Designing an antibody Fv against a Streptomyces acyl carrier protein

Target, acyl carrier protein from Streptomyces: MDADDALEYIRTTLADLLAEVLHMDAGQLDHHLRLDHYGMDSLMAAQVLVTVHQRYGIDIPPMELLCSNGTIDDLARILYVRLGLAGQSSSAAPAGVPAQASEEKEPETASARPVA
Starting binder, an antibody Fv (VH and VL, each numbered sequentially along its chain): VH: DVQLQESGPSLVKPSQTLSLTCSVTGDSITREYWSWIRKFPGNRLEYMGYVSNSGGADYNPSLKSRISITRDTSKNQYYLDLNSVTTEDTATYYCANISLDYWGQGTLVTVSA VL: DIVLTQSPATLSVTPGNSVSLSCRASQSISDVLHWYQQKSHESPRLLIKYASLLESGIPSRFRGRGRGTRFRLSINSVETEDFGMYFCQQSYSLPLTFGGGTKLEIK

Folding the sequences together gives this model.
């Protein structure tokens, strides 16, 4: 699964959750529009963040969300990274071996060999 | 395609107000929050603040007594006013959205007597 | 304010070699650290969000990692178009802050 597919899955899942909290149809939500545009207040935001914690085990402090774009897209990107999915997709890691994920190596010396 | 373009004076005298406009094309400014950032000589970047989709603003505390960020939704523009400038306010000024994915080209403003 | 300290200030490299740039935060910022490239006379260009998420259209030779206070940007097999300034930026709390930059230059 490539990064775009995983992000889209998370965006869709979040849109469904938010549609329930906002009493809207998920198709009405623009993923690039700030959620406070739809009338989301601090109680609704807290409910969403509690549900995210319950479903994914991920905490997103309200202050962090304020300092972001405050959109479904940005929330999905935060979750994508915190679930450990970033850098795992085979679409971004040609790395010659149909191969495997790691932290960080010292700079490679003039090598054409793929990095896992 | 969203495009941002800064405009305003390139030279401002000390103690005056620096006033810049960001013109946004390709989308409505009511859909996002919008920022001003400046880059000093020597490559130091400073976030100045933002205006929200409701017209409220929040500012870097270092500038709070001197800065105002406002908007005009009918013109699809937002503005920076920086009062009581000194030569230390000489910088390239950028407009950008809140996530800092879209930037204007920047405009150099020199504060000189 | 959260201070971001980048090192080295200048990094000289021969094209084809790999490099790693460092950004350290004065307090934990989780993974809310983003990387930008700025070439002469251009606006900053977003490369990586949330420490490790590569932006669309950015070559896969760019990779980011880190969490907490220590972050790195790696460029595998540097190409001539990669020379310029690199900045880290945090959006963990207001005010948003930038690192002092690393200049990547040809050796």
């Amino acid at each position: 699964m490539d990064a775009d597919d995983a992000l889209e899955y998370i965006r869709t899942t979040l849109a469904d959750l938010l549609a329930e909290v906002l009493h809207m149809d998920a198709g009405q939500l623009d993923h690039h529009l700030r959620l406070d545009h739809y009338g989301m207040d601090s109680l609704m935001a807290a409910q969403v963040l509690v549900t995210v914690h319950q479903r994914y085990g991920i905490d997103i402090p309200p202050m962090e969300l304020l300092c972001s774009n405050g959109t479904i897209d940005d929330l999905a990107r935060i979750l994508y990274v915190r679930l450990g999915l970033a850098g795992q997709s085979s679409s971004a890691a040609p790395a010659g071996v149909p191969a495997q994920a790691s932290e960080e190596k010292e700079p490679e010396t003039a090598s054409a060999r793929p990095v896992a | 395609d969203v495009q941002l373009q800064e405009s305003g004076p390139s030279l401002v005298k000390p103690s005056q107000t620096l006033s810049l406009t960001c013109s946004v094309t390709g989308d409505s400014i009511t859909r996002e929050y919008w920022s001003w950032i400046r880059k000093f000589p020597g490559n130091r970047l400073e976030y100045m603040g933002y205006v929200s989709n409701s017209g409220g603003a929040d500012y870097n505390p270092s500038l709070k007594s001197r800065i105002s960020i406002t908007r005009d939704t009918s013109k699809n523009q937002y503005y920076l006013d920086l009062n009581s400038v000194t030569t230390e306010d000489t910088a390239t000024y950028y407009c950008a959205n809140i996530s800092l994915d879209y930037w204007g080209q920047g405009t150099l403003v020199t504060v000189s007597a | 304010d959260i201070v971001l300290t980048q090192s080295p200030a200048t990094l000289s490299v021969t094209p084809g070699n790999s490099v790693s740039l460092s950004c350290r935060a004065s307090q934990s910022i989780s993974d809310v650290l983003h990387w930008y490239q700025q070439k002469s006379h251009e606006s900053p260009r977003l490369l990586i969000k949330y420490a490790s998420l590569l932006e669309s259209g950015i070559p896969s030779r760019f990779r980011g990692r880190g969490r907490g206070t220590r972050f790195r940007l790696s460029i595998n097999s540097v190409e001539t178009e990669d020379f310029g300034m690199y900045f880290c930026q945090q959006s963990y709390s207001l005010p948003l802050t930038f690192g002092g930059g690393t200049k990547l230059e040809i050796k």
Everything below is computed: a model predicts the structures and judges each change in binding, and no assay has tested any of it.

1. Q: In CDR-L2, what does the double mutation VL Y50H/L53Y do to the starting template?
A: It is predicted to destabilize the complex strongly, so the template stays as it is. In the template, VL Tyr50 hydrogen-bonds to the target's Asp74 and packs against Asp74, Ile78 and Val81, while VL Leu53 rests on the target's Arg77 and Tyr80. The model finds no dependable placement for the variant. Histidine offers less surface than tyrosine, which may weaken the packing, but the two changes cannot be separated here.

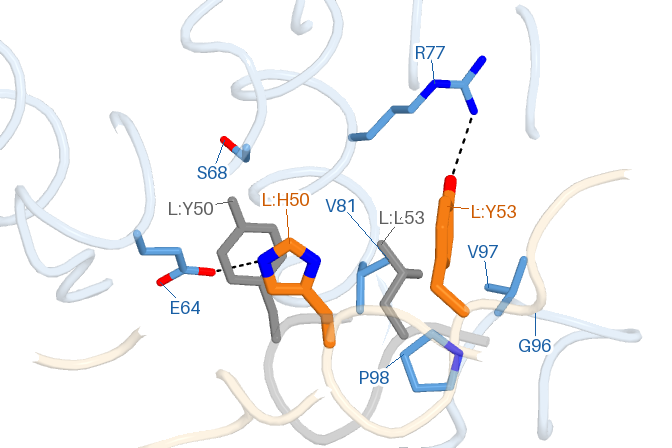
Close-up of VL Y50H/L53Y beside target residues Glu64, Arg77 and Val81, with old side chains gray, new ones orange and the target's residues blue. These views use one predicted model apiece and draw its polar contacts as dashes; the text goes by what most predictions agree on, which may be fewer bonds.

2. Q: Now the heavy chain, with E32F in CDR-H1 and N53T in CDR-H2. How does the pair fare?
A: Computed binding goes up, and both mutations enter the template. VH Glu32 had only slight contact with the target's Asn69; Phe32 packs against it. VH Asn53 sat loosely near Asp36 and His37, whereas Thr53 hydrogen-bonds to Asp36. The binder also shifts, gaining a hydrogen bond from VH Asn97 to Asn69 and losing the salt bridge from VL Lys49 to Asp74. The new contacts plausibly outweigh that loss, though neither mutation can claim the gain alone.

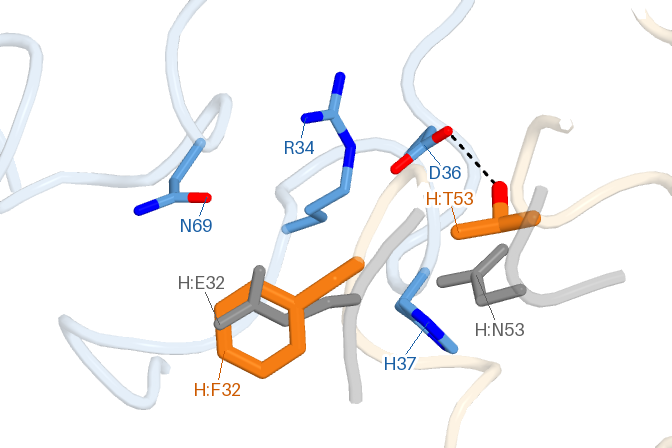
Close-up of VH E32F/N53T with the target's Arg34, Asp36, His37 and Asn69.

3. Q: What if VH Phe32 becomes glycine while VL Leu53 becomes isoleucine (F32G/L53I)?
A: Computed binding goes down sharply, and neither mutation is kept. VH Phe32 packs on the target's Asn69, and VL Leu53 covers Arg77, Tyr80 and Val81; the variant has no pose the model trusts. Glycine has no side chain to replace the phenylalanine's contact, a likely part of the trouble. How much the subtler leucine-to-isoleucine change adds is unknown.

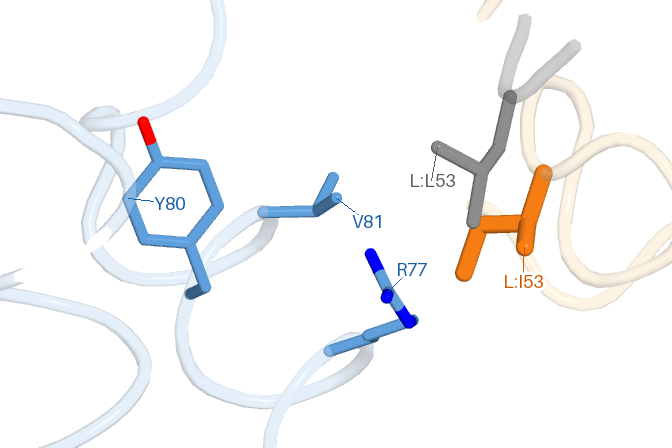
Close-up of VL L53I with the target's Arg77, Tyr80 and Val81.

4. Q: VL Ser91 lies in CDR-L3. What happens with S91T, a mutation that adds a single methyl group?
A: It is predicted to diminish binding greatly, and serine remains in the template. VL Ser91 makes only light contact with the target's Glu64 and Cys67, so there is little interaction to lose, yet the model cannot settle the threonine variant on the target. The extra bulk may be poorly tolerated, but the contacts themselves do not explain so large an effect.

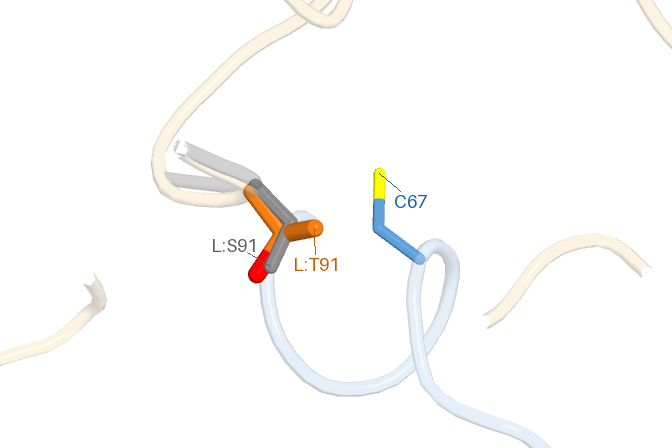
Close-up of VL S91T, laid onto the earlier design's pose, with the target's Cys67.

5. Q: In CDR-H1, how does the template respond to VH R31H?
A: This step is predicted to boost binding, and His31 joins the template. VH Arg31 formed a salt bridge with the target's Asp30 and packed on Leu33. His31 keeps the Leu33 contact and gives up the salt bridge, while its backbone hydrogen-bonds to the backbone of Arg34. The binder shifts as well. Why this exchange should be favorable is not clear from the contacts; the salt bridge, at least, appears dispensable.

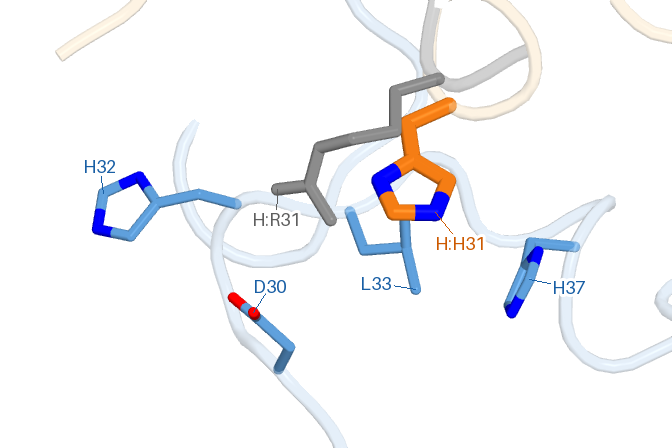
Close-up of VH R31H with the target's Asp30, His32, Leu33 and His37.

6. Q: Two positions along, what does VH Y33R do?
A: Computed binding drops steeply, and the template keeps its tyrosine. VH Tyr33 packs on the target's Arg34 and Leu66 and hydrogen-bonds to Asp36. With arginine there, the predicted arrangement is no longer reliable. Arginine could in principle pair with Asp36, but it lacks the aromatic ring and brings positive charge close to Arg34, which may be the problem.

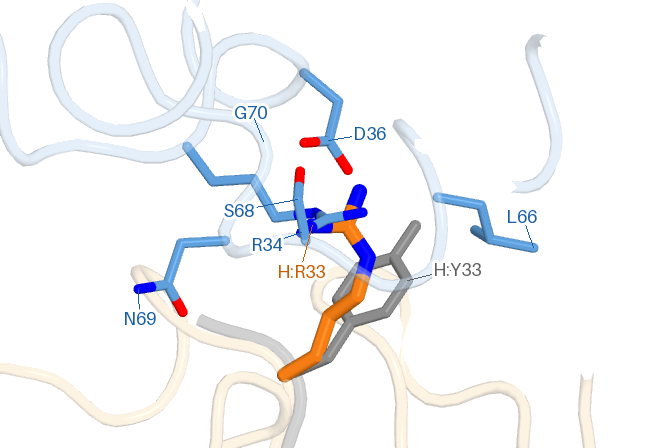
Close-up of VH Y33R, laid onto the earlier design's pose, with the target's Arg34, Asp36 and Leu66.

7. Q: Back to CDR-L2, with a single mutation this time: what follows from VL Y50V?
A: The change is predicted to destabilize the complex by a wide margin, so it is dropped. VL Tyr50 hydrogen-bonds to the target's Asp74 and packs on Asp74, Arg77, Ile78 and Val81. The valine variant gets no trustworthy pose. Valine is hydrophobic but smaller, and it has no hydroxyl group, so it probably cannot replace both parts of tyrosine's role.

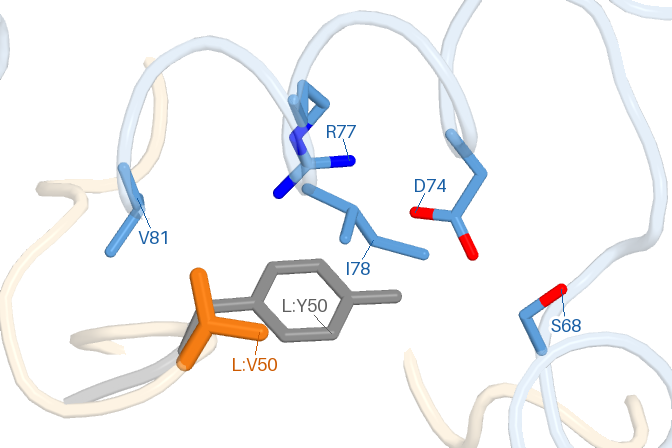
Close-up of VL Y50V, laid onto the earlier design's pose, with the target's Asp74, Arg77, Ile78 and Val81.

8. Q: What comes of pairing VH S99N in CDR-H3 with VL D31W in CDR-L1?
A: Computed binding falls heavily, and the template is unchanged. VH Ser99 hydrogen-bonds to the target's Asn69. VL Asp31 packs on Arg82 and forms a salt bridge with it, despite lying near the like-charged Glu64. The model loses its grip on how the variant docks. Tryptophan cannot supply the negative charge that pairs with Arg82, a probable cost, but the share due to each mutation is unresolved.

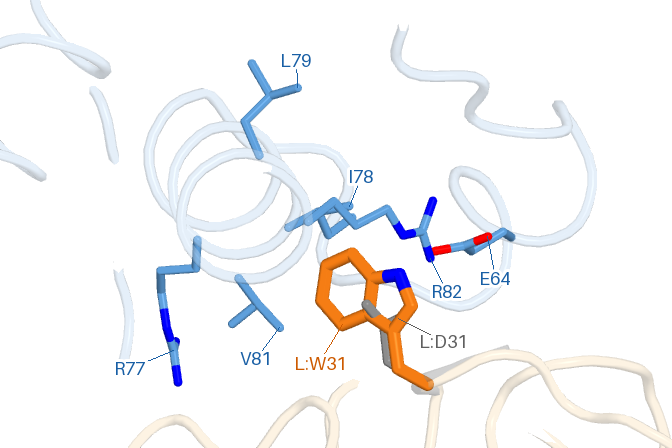
Close-up of VL D31W, laid onto the earlier design's pose, with the target's Glu64, Val81 and Arg82.

9. Q: Also in the light chain, what does Y92R in CDR-L3 bring?
A: It is predicted to stabilize the complex, and Arg92 becomes part of the template. VL Tyr92 had slight contact with the target's Met63. Arg92 instead packs on Glu64 and forms a salt bridge with it, though it also lies near the like-charged Arg82. As the pose shifts, VH Tyr50 gains packing on Leu66, while VL Tyr50 loses its hydrogen bond to Asp74. The attraction between Arg92 and Glu64 is the simplest explanation for the gain.

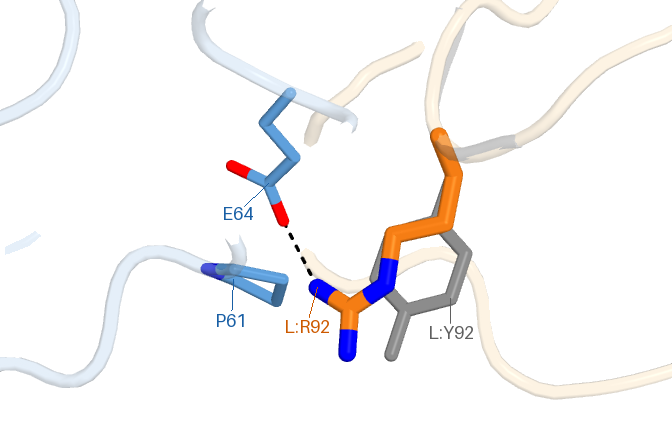
Close-up of VL Y92R, the old binder laid onto the new pose, with the target's Pro61 and Glu64.

10. Q: Two heavy-chain side chains are trimmed together, F32G and S99A. With what result?
A: Binding is predicted to diminish severely, and both mutations are set aside. VH Phe32 now has only marginal contact with the target's Asn69, while VH Ser99 packs on Ser68 and Asn69 and hydrogen-bonds to Asn69. No credible pose emerges for the variant. Alanine's side chain cannot form that hydrogen bond, a plausible contributor, but the pair leaves the blame shared.

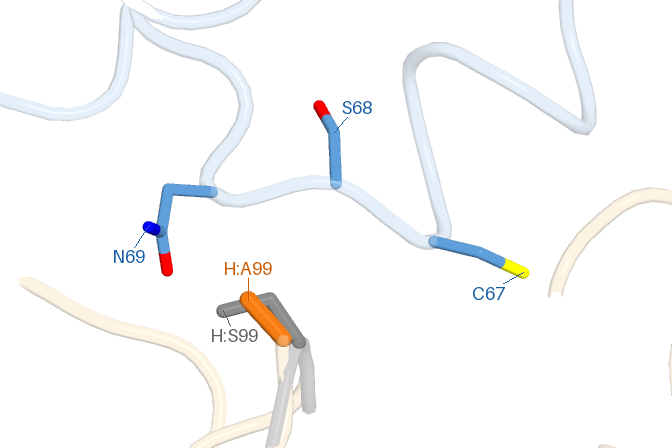
Close-up of VH S99A, laid onto the earlier design's pose, with the target's Cys67, Ser68 and Asn69.

11. Q: How does the template take VL V32P in CDR-L1 together with S52Y in CDR-L2?
A: Computed binding goes up, and the template takes on both. VL Pro32 packs on the target's Glu64, just as Val32 did. VL Ser52 hardly reached Val81, whereas Tyr52 packs on Val81 and Ala86. Elsewhere, VL Arg92 gains packing on Pro61, and VL Asp31 again lies near the like-charged Glu64. Tyr52's larger surface may account for much of the benefit, but proline's part is not isolated.

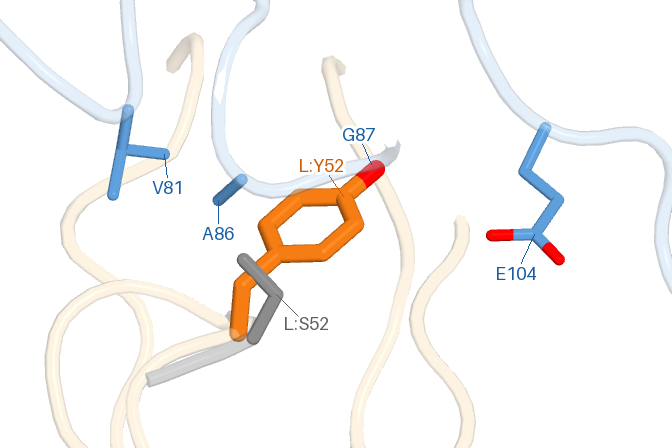
Close-up of VL S52Y with the target's Val81, Ala86, Gly87 and Glu104.

12. Q: VL Tyr50 once more: what does Y50R do?
A: It is predicted to destabilize the complex badly, and tyrosine stays. In the current template VL Tyr50 again hydrogen-bonds to the target's Asp74, and it packs on Asp74, Arg77, Ile78 and Val81. The arginine variant has no convincing pose. Arginine might attract Asp74, but it would also bring positive charge near Arg77 and lose the aromatic ring, which may explain the drop.

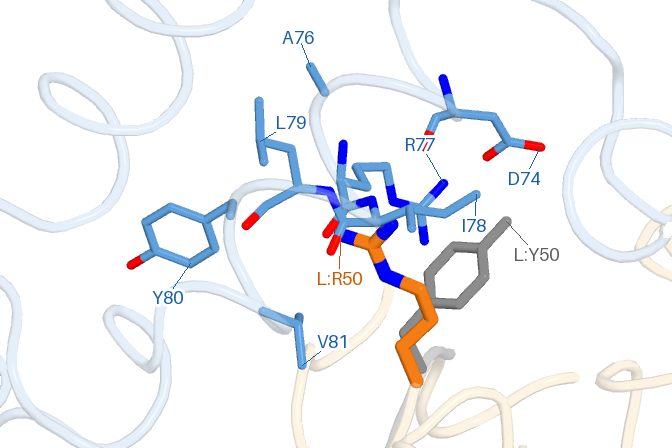
Close-up of VL Y50R, laid onto the earlier design's pose, with the target's Asp74, Arg77, Ile78 and Val81.

13. Q: What if VH Tyr33 is cut down to serine (Y33S)?
A: Computed binding goes down by a large amount, and the mutation is rejected. VH Tyr33 packs on the target's Arg34 and hydrogen-bonds to Asp36. Serine keeps a hydroxyl group but is much smaller and has no ring, and the model cannot place this variant with any confidence. A hydroxyl without tyrosine's size and ring is probably not enough.

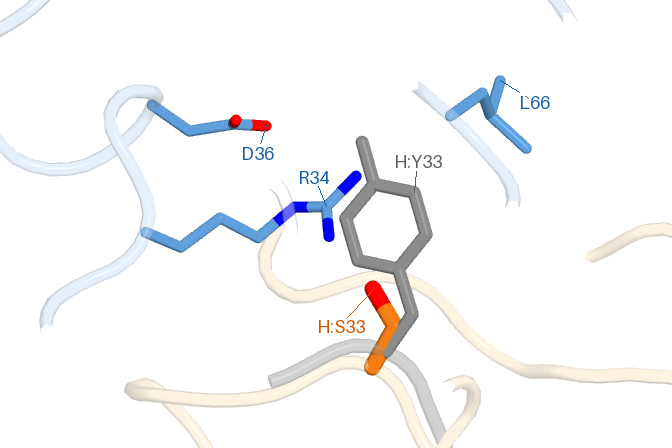
Close-up of VH Y33S, laid onto the earlier design's pose, with the target's Arg34, Asp36 and Leu66.

14. Q: What is the effect of VH F32Y in CDR-H1 combined with VL L94G in CDR-L3?
A: The pair is predicted to diminish binding strongly, so the template does not change. VH Tyr32 lightly touches the target's Arg34, where Phe32 lightly touched Asn69. VL Leu94 packed on Met63 and Cys67, but Gly94 has only faint contact with Met63. VH His31 also loses Leu33, and VH Tyr33 loses its hydrogen bond to Asp36. Removing leucine's hydrophobic side chain likely hurts, though F32Y cannot be cleared.

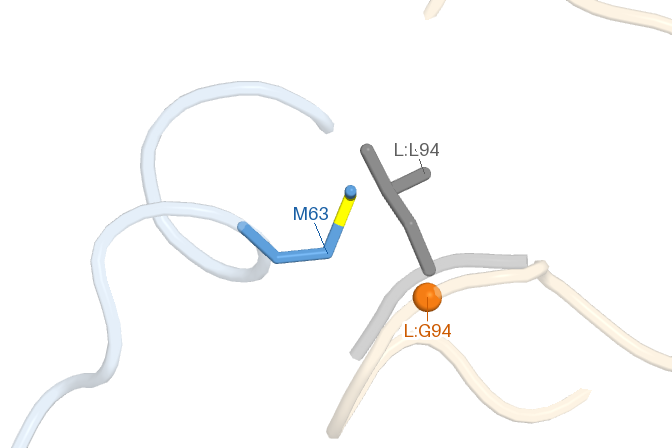
Close-up of VL L94G, the old binder laid onto the new pose, with the target's Met63.

15. Q: VL Lys49 is a framework residue next to CDR-L2. What does K49T do?
A: Computed binding goes down, though not drastically, and lysine is retained. VL Lys49 makes only slight contact with the target's Arg77. Thr49 forms a hydrogen bond to Arg77, and VL Asn17 gains packing on Pro114. On paper these are additions, so the contacts do not explain the decline.

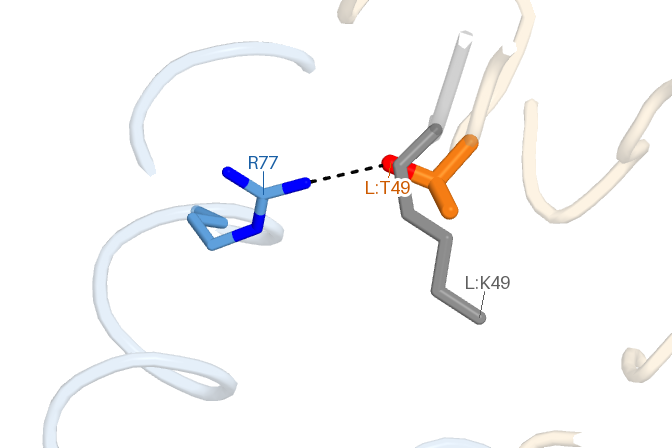
Close-up of VL K49T with the target's Arg77.

16. Q: In CDR-H2, what does VH T53Y change?
A: This mutation is predicted to diminish binding, by a moderate amount, and Thr53 stays. VH Thr53 hydrogen-bonds to the target's Asp36; Tyr53 packs on Asp36 without that bond. For an acidic partner, the polar contact may be worth more than the added aromatic surface.

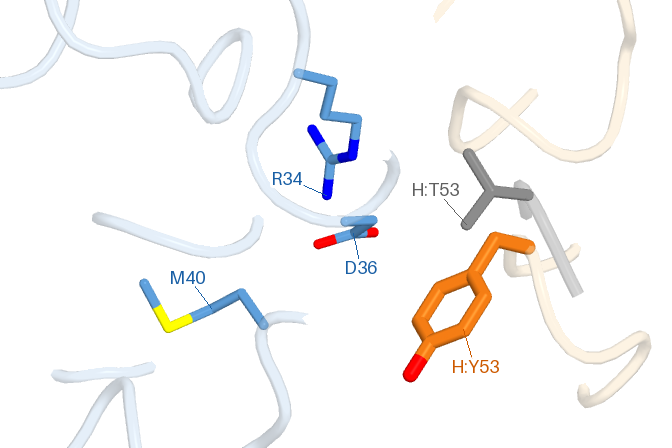
Close-up of VH T53Y with the target's Arg34, Asp36 and Met40.

17. Q: What happens when VH Y33F and VL P32V are made together?
A: The complex is predicted to be greatly destabilized, and neither mutation is adopted. VH Tyr33 packs on the target's Arg34 and hydrogen-bonds to Asp36; Phe33 packs on Leu66 and makes no such bond. VL Val32 still packs on Glu64, as Pro32 did. The pose shifts, with VH Phe32 gaining Asp36 while VH Asn97 loses its hydrogen bond to Asn69. Phenylalanine's missing hydroxyl is a likely factor, but the mutations were not tried separately.

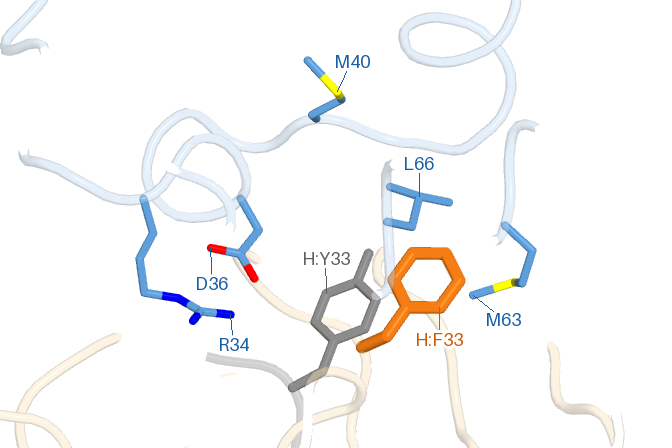
Close-up of VH Y33F with the target's Arg34, Asp36, Met63 and Leu66.

The best design overall is the template left standing after step 11. It carries VH R31H/E32F/N53T and VL V32P/S52Y/Y92R, and its computed binding is far above that of the starting binder: VH: DVQLQESGPSLVKPSQTLSLTCSVTGDSITHFYWSWIRKFPGNRLEYMGYVSTSGGADYNPSLKSRISITRDTSKNQYYLDLNSVTTEDTATYYCANISLDYWGQGTLVTVSA VL: DIVLTQSPATLSVTPGNSVSLSCRASQSISDPLHWYQQKSHESPRLLIKYAYLLESGIPSRFRGRGRGTRFRLSINSVETEDFGMYFCQQSRSLPLTFGGGTKLEIK

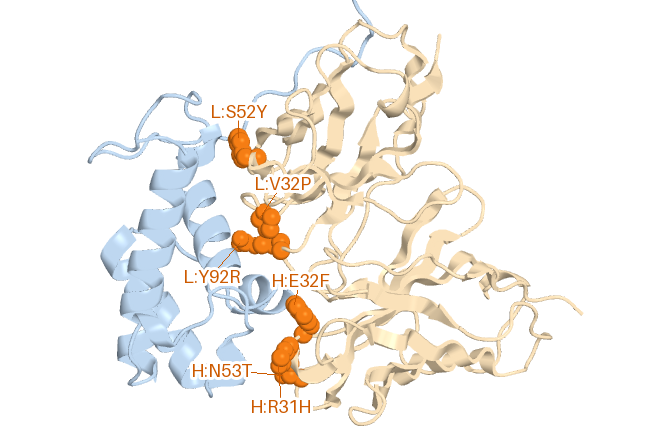
The whole final complex, target pale blue and binder pale orange, with side chains that differ from the start shown as orange spheres.

What does this target want from a binder? The predictions favor two tyrosine anchors. VH Tyr33 serves Arg34 and Asp36; arginine and serine each fail there alone, and phenylalanine fails in a pair. VL Tyr50 serves the stretch from Asp74 to Val81; valine and arginine fail alone, histidine in a pair. Both sites seem to need an aromatic ring and a hydroxyl group together.

Charge should be matched to the target's own. VL Arg92 facing Glu64 has the clearest support, since it was tried alone. VL Asp31 facing Arg82 looks worth keeping, though its only replacement came with another mutation. Near Asp36, a small hydrogen-bonding residue such as VH Thr53 is favored over tyrosine.

Hydrophobic side chains suit VL positions 53 and 94, where leucine covers Arg77, Tyr80 and Val81, and Met63 and Cys67, respectively. VL Tyr52 adds surface over Val81 and Ala86. VH Ser99 appears useful against Asn69. The evidence for all four comes from paired mutations, so it is weaker, as it is for VH Phe32. VL position 32 remains open, because proline and valine both pack on Glu64.

The predictions advise against glycine at contact positions, extra positive charge beside Arg34 or Arg77, and even slight added bulk at VL Ser91. They also warn against counting contacts: VH R31H gives up a salt bridge and gains, while VL K49T adds a hydrogen bond and loses.